A binder to this site on a Staphylococcus glycosyltransferase must cover a mostly helical surface where aliphatic and aromatic side chains lie among charged ones. It has to shield the oily groups from water without burying a charge that lacks a partner.

The target sequence is: FVKIHNAPNHFQTEKIVGHFSIMVPTKRIDLLIEVAELVVKKDNAVKFHIYGEGSVKDKIAKMIEDKNLERNVFLKGYTTTPQKCLEDFKLVVSTSQYEGQGLSMIEAMISKRPVVAFDIKYGPSDFIEDNKNGYLIENHNINDMADKILQLVNNDVLAAEFGSKARENIIEKYSTESILEKWLNLFNS

The starting design, a 92-residue helical minibinder, is: MSREERIEQILRAFFRKNVDRYLDILLEAESREELKRRVRALLEEMQREGLRLFLEANPGVGEEEIPEKFEQIKALIDEMRIGKEMNEILAQ

Predicted starting complex, target first:
């Protein structure tokens, strides 16, 4: 048994797209709602679960209502156990215009969930290798984001492959090369 | 394969194994108390494993040198990204 917490097999999961954020303007959850509208029009089985609280929550709730997305886009509120939520998702999406730490993206990748995110400076490109372990989308290109989401939710083999590579990339990035020479110097002393 | 290349492979495997274990702890821990407990156990295991690997690579090292080598290994672990993170968690 490789680990105590195993992400479930993608092929046994509903078409659920997850999102975690503090609900503030810089996260651009309004763009996520536009993406969800495009996705749902092409595949109404897809669900979006949005976790978080914040200043824009009421505005986002109104957007969901105005676009008639209540059956597909769910505001789930705050969670203290995002790792349990990740088990339900086929992928995680981010529309943030900047990333300070990207913890929800890292948690998704550790859980073998591929991430689809805008290609913003000092953020997703540090961990996502486009078309290998997730998708980096040109900033504000909601049509391309919707298309890539649809590719992953409808292809369990691809989503599982990307998810495995996502976790592998996090392990690689956390394994530091900068101190290897110091270890070698000690071991060869 | 040279001795240095063998040691490098061993060290890369050691780093990767313990990063994997650390990331599982971050994902699985359900309380601050559990997180600290598991992080402390991992840090101590890494320290002992690091010493064991060193001694296997350097069988001629005298018993009187071991305490100093152990301190050097602990310092190297503290310089790793996960070492810094684990120590921050334990200090909370």
């Amino acid at each position: 048994f490789v680990k105590i917490h195993n992400a479930p097999n993608h092929f046994q999961t509903e078409k659920i797209v997850g999102h975690f954020s503090i609900m503030v303007p810089t996260k651009r959850i309004d763009l996520l709602i536009e993406v969800a509208e495009l996705v749902v029009k092409k595949d109404n089985a897809v669900k979006f679960h949005i976790y978080g609280e914040g200043s824009v929550k009421d505005k986002i709730a109104k957007m969901i209502e105005d676009k008639n997305l209540e059956r597909n886009v769910f505001l789930k509120g705050y969670t203290t156990t995002p790792q349990k939520c990740l088990e339900d998702f086929k992928l995680v999406v981010s529309t943030s215009q900047y990333e300070g730490q990207g913890l929800s993206m890292i948690e998704a990748m550790i859980s073998k969930r591929p991430v689809v995110a805008f290609d913003i400076k000092y953020g997703p490109s540090d961990f996502i290798e486009d078309n290998k372990n997730g998708y980096l989308i040109e900033n504000h290109n909601i049509n391309d984001m919707a298309d890539k989401i649809l590719q992953l939710v409808n292809n369990d083999v691809l989503a599982a492959e990307f998810g495995s590579k996502a976790r592998e990339n996090i392990i690689e990035k956390y394994s530091t090369e900068s101190i290897l020479e110091k270890w070698l110097n000690l071991f060869n002393s | 394969m040279s001795r240095e290349e063998r040691i490098e492979q061993i060290l890369r495997a050691f780093f990767r194994k313990n990063v994997d274990r650390y990331l599982d702890i971050l994902l699985e821990a359900e309380s601050r108390e559990e997180l600290k407990r598991r992080v402390r156990a991992l840090l101590e295991e890494m320290q002992r494993e690091g010493l064991r690997l060193f001694l296997e690579a350097n069988p001629g090292v005298g018993e009187e040198e071991i305490p100093e080598k152990f301190e050097q290994i602990k310092a190297l672990i503290d310089e790793m990204r996960i070492g810094k993170e684990m120590n921050e968690i334990l200090a909370q």

All structures and effects described here come from computation, not from experiment. Mutations always refer to the binder, and each mutant is built on and compared with the baseline, the best design so far.

## Mutant 1

F15K + E28R + R81S replaces residues that rest on the target's Leu180 and Trp183, His5, and Tyr174, respectively. The combination is expected to reduce affinity greatly. No reliable binding mode emerges, so new contacts cannot be read, but a charged lysine plausibly suits Phe15's oily site poorly.

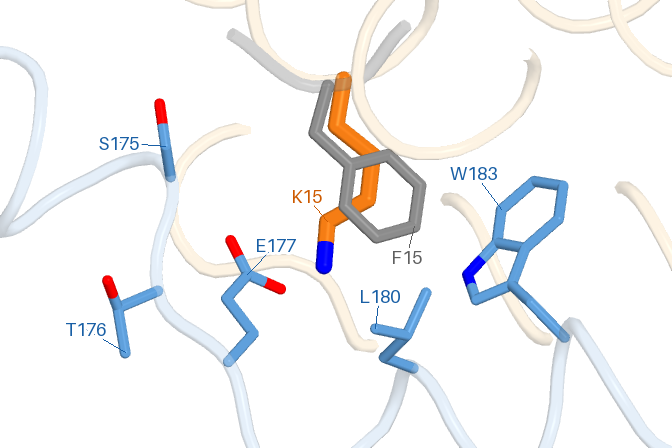
F15K near target Leu180 and Trp183, with the old side chain gray, the new one orange and target residues blue. These views use one predicted model apiece and draw its polar contacts as dashes; the description keeps to bonds found in a majority of the models.

## Mutant 2

In L27A + A29K + E79V, Leu27 starts against the target's His5, Gln83, Ile110 and Ser111, Ala29 grazes Gln83, and Glu79 pairs with Lys182 beside Ile179. Predicted affinity hardly changes, and the baseline stays. The binder shifts: positions 27 and 29 disengage while Val79 meets target Tyr174 and Ile179, so new packing may offset the losses.

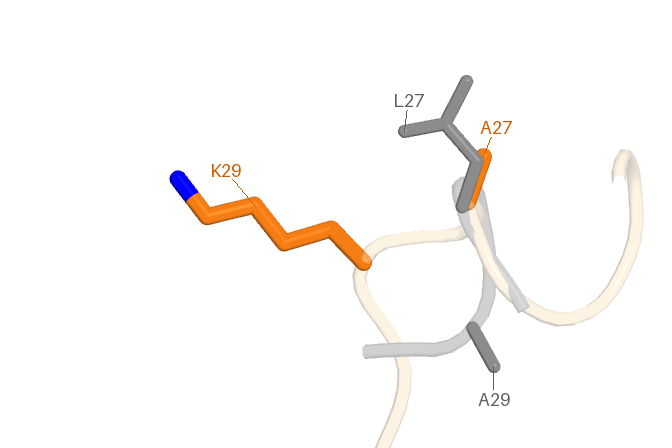
L27A and A29K, with the old binder laid onto the new pose and no target residue close enough to draw.

## Mutant 3

I7Y + M80V alters residues lying on the target's Phe187 and Trp183, respectively. This is expected to reduce affinity. Tyr7 only skims Phe187, Val80 moves to target Ile179, and the binder's Arg3 loses a backbone hydrogen bond. Both aromatics probably end up less well covered.

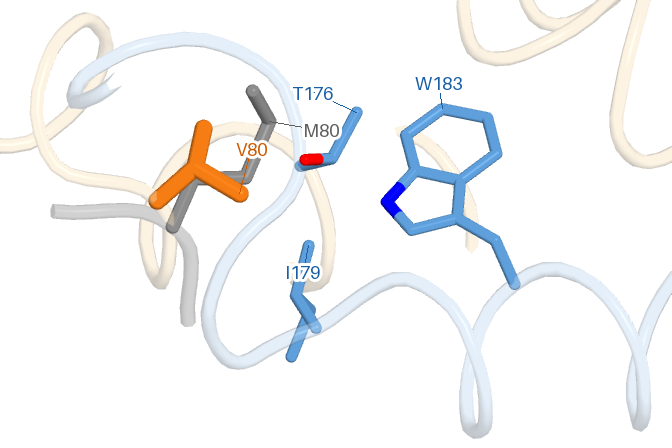
M80V with target Thr176, Ile179 and Trp183.

## Mutant 4

L27M + F54Y varies the leucine by target Ile110 and the ring against target Leu186 and Phe187. Affinity is expected to stay about level, leaving the baseline in place. Met27 retains Gln83 and Ile110, and Tyr54 keeps both partners, as suits conservative substitutions.

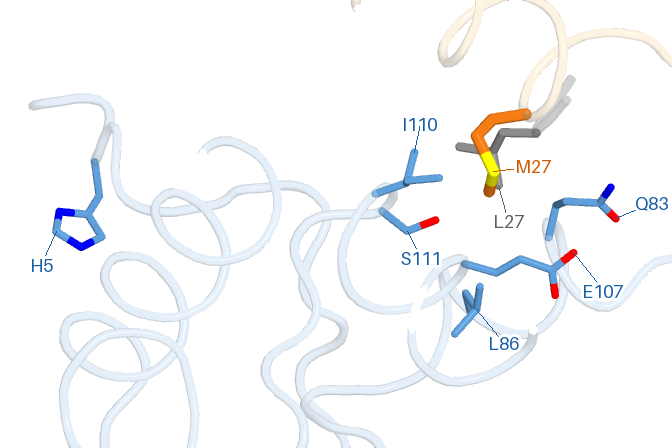
L27M among target His5, Gln83, Ile110 and Ser111.

## Mutant 5

L76K + E79R changes a leucine touching the target's Lys182, Trp183 and Leu186, and the glutamate paired with Lys182. A reduction in affinity is expected. Lys76 keeps those neighbors, but Arg79 cannot form the salt bridge. Added positive charge beside Lys182 is likely repulsive.

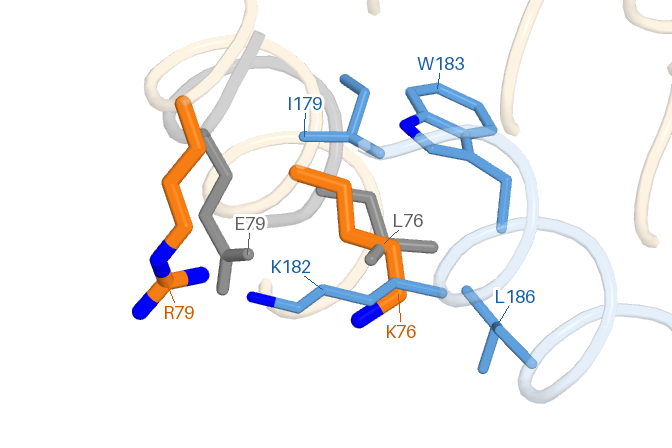
L76K and E79R with target Ile179, Lys182, Trp183 and Leu186.

## Mutant 6

E4T + R48Q replaces a glutamate that brushes target Asn188 and an arginine with no lasting target contact. The pair is expected to enhance affinity and becomes the baseline. Thr4 hydrogen-bonds to Asn188, while Gln48 remains uninvolved. The short hydroxyl side chain may explain the gain, though it is not tested alone.

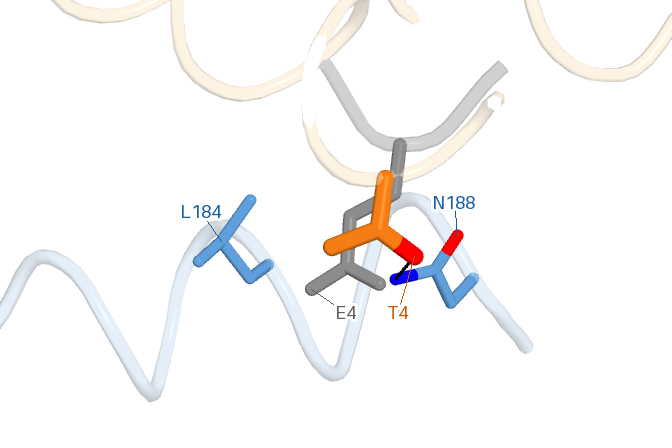
E4T beside target Leu184 and Asn188.

## Mutant 7

In I10T + D20S + L23F, Ile10 has no target partner, Asp20 pairs with target Arg167 and touches Ile171, and Leu23 lies on Ile110 and Ile171. Enhanced affinity is expected, and all three mutations are carried forward. Thr10 stays off the target, Ser20 hydrogen-bonds to Arg167, and Phe23 additionally reaches Ile170 and Tyr174. The larger ring probably fills this hydrophobic patch better.

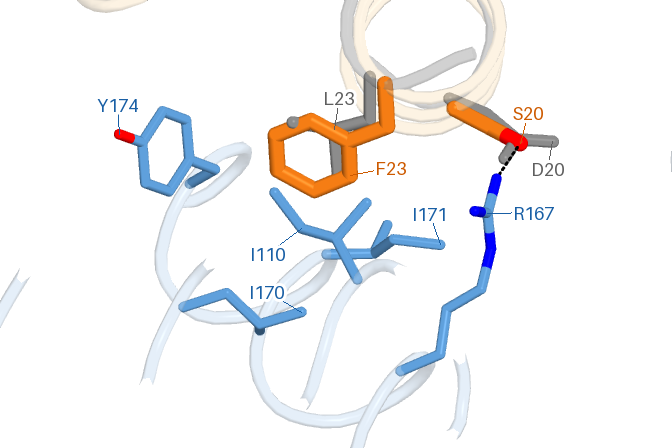
L23F and D20S with target Ile110, Arg167, Ile170, Ile171 and Tyr174.

## Mutant 8

R12Q + L27A + I73N trims Leu27, now on the target's Ile110 and Ser111, and replaces residues lightly touching Leu180 (Arg12) and Trp183 and Leu186 (Ile73). The mutant is expected to reduce affinity. Gln12 loses contact, and Ala27 and Asn73 only graze the target. Since L27A was tolerated in mutant 2, the other mutations or the changed background may matter.

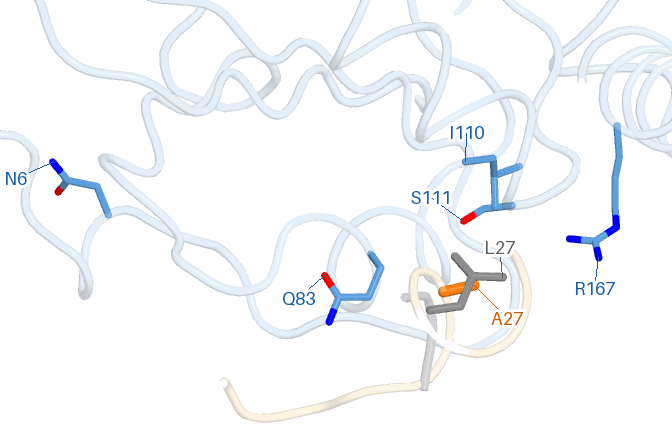
L27A near target Gln83, Ile110 and Ser111.

## Mutant 9

F23L + E28N + E85Q changes the ring in the hydrophobic patch, a glutamate skimming the target's N-terminus, and another hydrogen-bonded to target Tyr174. Expected affinity falls sharply. Leu23 loses Ile170 and Ile171, Gln85 loses the hydrogen bond, and Asn28 remains peripheral. A looser hold around Tyr174 is a likely cause.

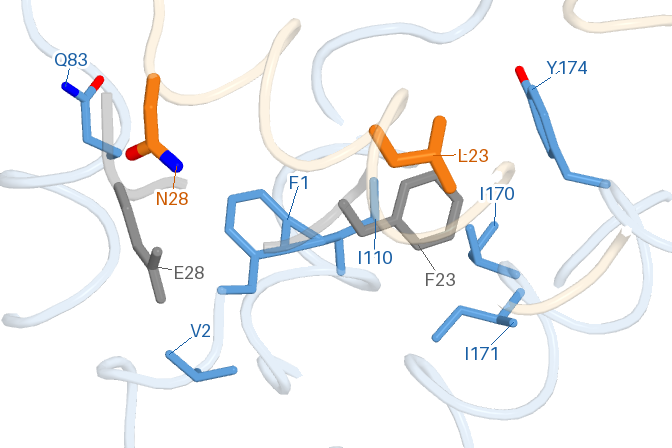
F23L and E28N with target Phe1, Gln83, Ile110, Ile170, Ile171 and Tyr174.

## Mutant 10

L27F + E28V + L53K alters the leucine on target Ile110 and Ser111, its peripheral neighbor, and a leucine on target Phe187. This set is expected to reduce affinity substantially. Phe27 adds Gln83, Val28 disengages, and the binder's Thr4 loses its hydrogen bond. Lys53 still meets Phe187, perhaps bringing charge too near a nonpolar contact.

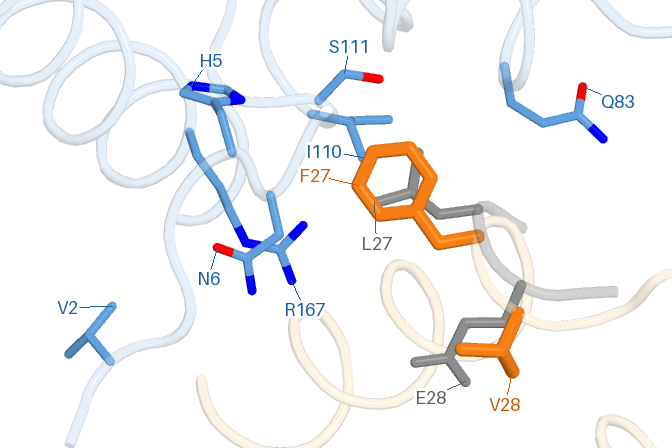
L27F and E28V near target His5, Gln83, Ile110 and Ser111.

## Mutant 11

F23L + F54Y + R81Q changes the rings at target Ile170 and Phe187, plus an arginine that lies on Tyr174 and bonds to Glu177 through a backbone group. A large loss of affinity is expected. Leu23 again releases Ile170 and Ile171, Tyr54 holds its contacts, and Gln81 keeps only Tyr174. With F54Y tolerated earlier, positions 23 and 81 are the likelier causes.

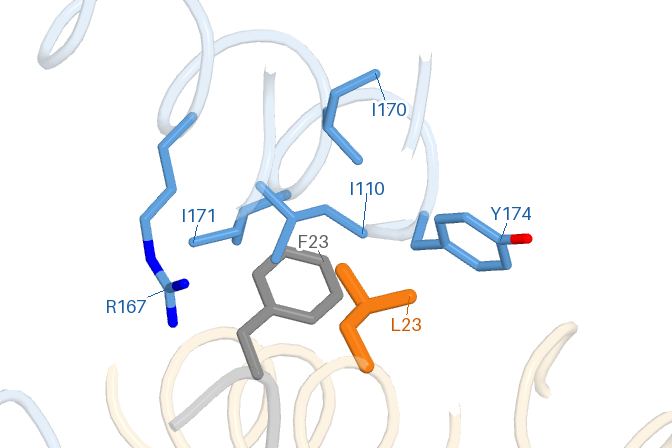
F23L with target Ile110, Ile170, Ile171 and Tyr174.

## Mutant 12

E28W + A57Y + E79W puts aromatics in place of residues that graze target His5, graze Phe187 and pair with Lys182, respectively. The result is expected to reduce affinity markedly. Trp28 packs against Gln83, Tyr57 against Phe187, and Trp79 against Ile179 and Lys182. The salt bridge is gone, but mutant 2 tolerated that, so the contacts do not fully explain the drop.

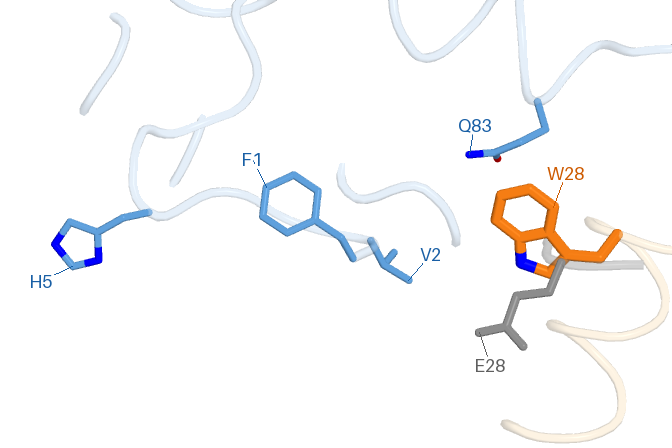
E28W near target Phe1, Val2, His5 and Gln83.

## Mutant 13

R16G + E28D removes an arginine that covers target Ile171 and pairs with Glu172, and shortens the peripheral Glu28. Much lower affinity is expected. Gly16 has only faint contact and Asp28 none that persists. Besides giving up packing and charge pairing, glycine may destabilize helix 1.

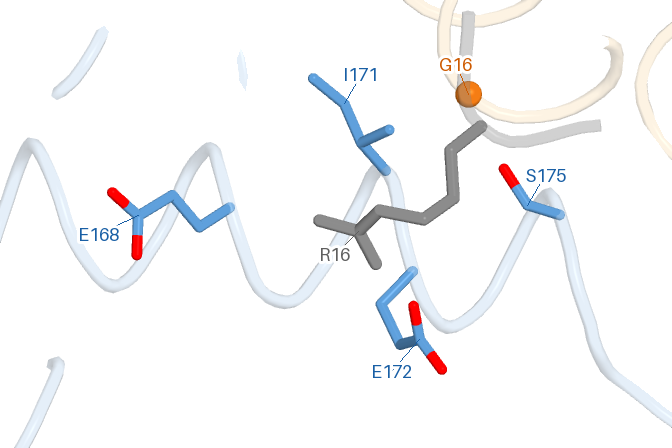
R16G with target Glu168, Ile171, Glu172 and Ser175.

## Mutant 14

In E8I + V19L, Glu8 starts on the target's Leu180, and Val19 on Ile171, Tyr174 and Ser175. These mutations are expected to reduce affinity steeply. Ile8 switches to Leu184, Leu19 loses Ser175, and the binder's Thr4, Leu11 and Phe15 shed contacts. Despite gains elsewhere, the changed shapes may unseat helix 1.

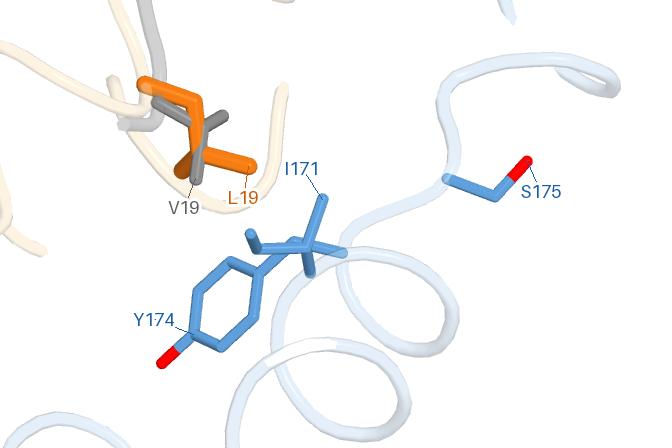
V19L against target Ile171, Tyr174 and Ser175.

## Mutant 15

M1P + L26K + K84R changes binder residues with no lasting target contact, apart from Leu26 brushing Gln83. The trio is expected to enhance affinity and joins the baseline. None of the new side chains engages the target steadily, so contacts offer no explanation; an effect on the binder's own fold is possible.

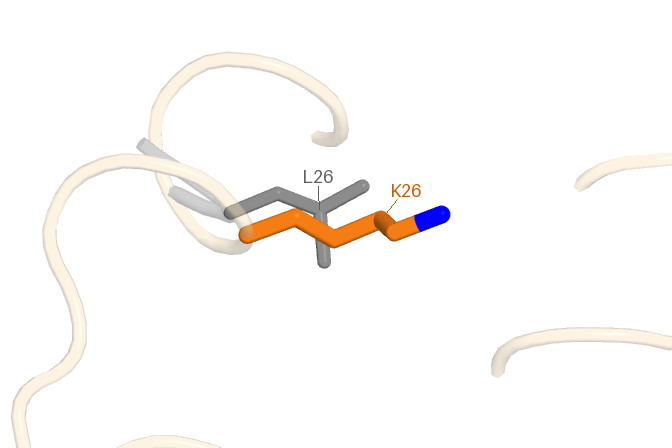
L26K, with no target residue close enough to draw.

## Mutant 16

L11N + R12G + F15Y alters residues that all touch target Leu180; Leu11 and Phe15 also cover Trp183, and Leu11 reaches Leu184 and Phe187. Affinity is expected to drop greatly. Asn11 makes only glancing contacts, Gly12 disengages, and Tyr15 trades Trp183 for Ser175. Polar groups probably fit this hydrophobic face poorly.

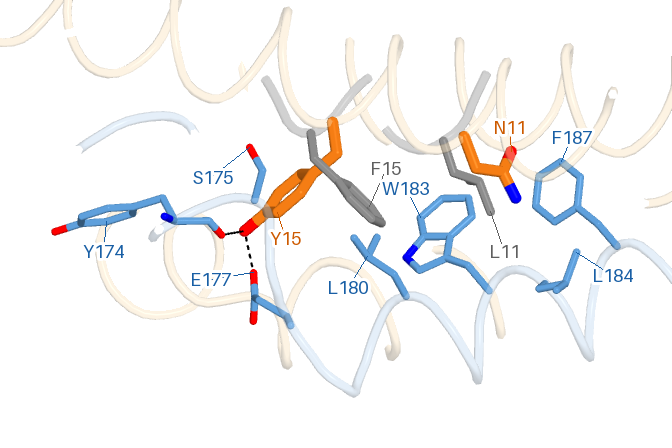
F15Y and L11N with target Ser175, Leu180, Trp183, Leu184 and Phe187.

## Mutant 17

I7V + E30L changes an isoleucine on the target's Leu184 and Phe187 and a loop glutamate grazing target Lys3 and Lys84. This pair is expected to reduce affinity. Val7 keeps only Phe187, and Leu30 merely brushes Lys84. Together with mutant 3, this suggests that isoleucine fits position 7 better than a smaller or larger residue.

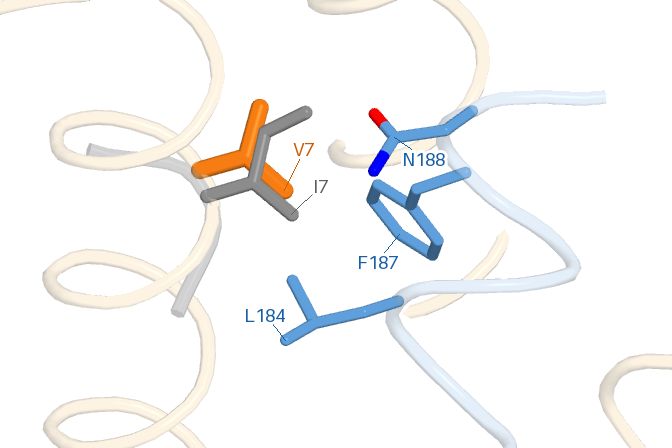
I7V with target Leu184, Phe187 and Asn188.

## What the target wants

Mutant 15 is the best design overall, with far higher predicted affinity than the start and a confidently modelled interface. It carries M1P + E4T + I10T + D20S + L23F + L26K + R48Q + K84R.

Its sequence is: PSRTERIEQTLRAFFRKNVSRYFDIKLEAESREELKRRVRALLEEMQQEGLRLFLEANPGVGEEEIPEKFEQIKALIDEMRIGREMNEILAQ

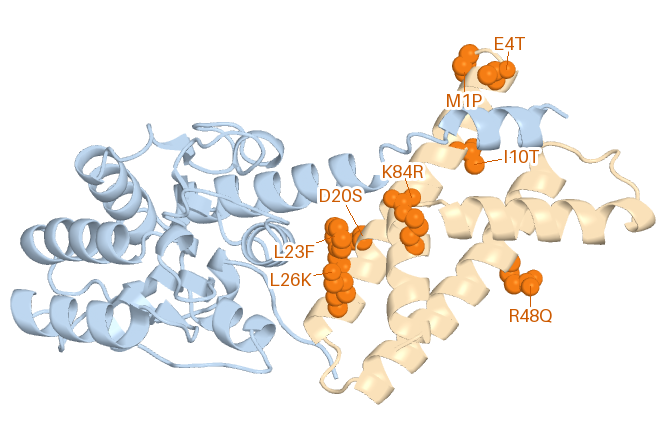
The final complex, with the target pale blue, the binder pale orange and side chains that differ from the start as orange spheres.

The predictions favor hydrophobic cover for the target's Leu180, Trp183, Leu184, Leu186 and Phe187, supplied chiefly by the binder's Ile7, Leu11, Phe15, Leu53, Phe54 and Leu76. Around target Ile110, Ile170, Ile171 and Tyr174, they favor an aromatic Phe23 beside a compact Val19.

At the rim, the favored design uses polar partners: binder Arg3 for target Asn188, Ser20 and Asp24 for Arg167, Glu79 for Lys182, and Glu85 for Tyr174. Thr4 can also reach Asn188, though that bond is not consistently present. Every mutant replacing the binder's Glu28 has much lower predicted affinity, so it is prudent to keep, despite its light contacts.

The predictions disfavor polar or charged residues on the hydrophobic face, positive charge beside target Lys182, glycine within helix 1, and bulk added merely to make more contact. Because every mutant combines several mutations, these preferences remain inferences.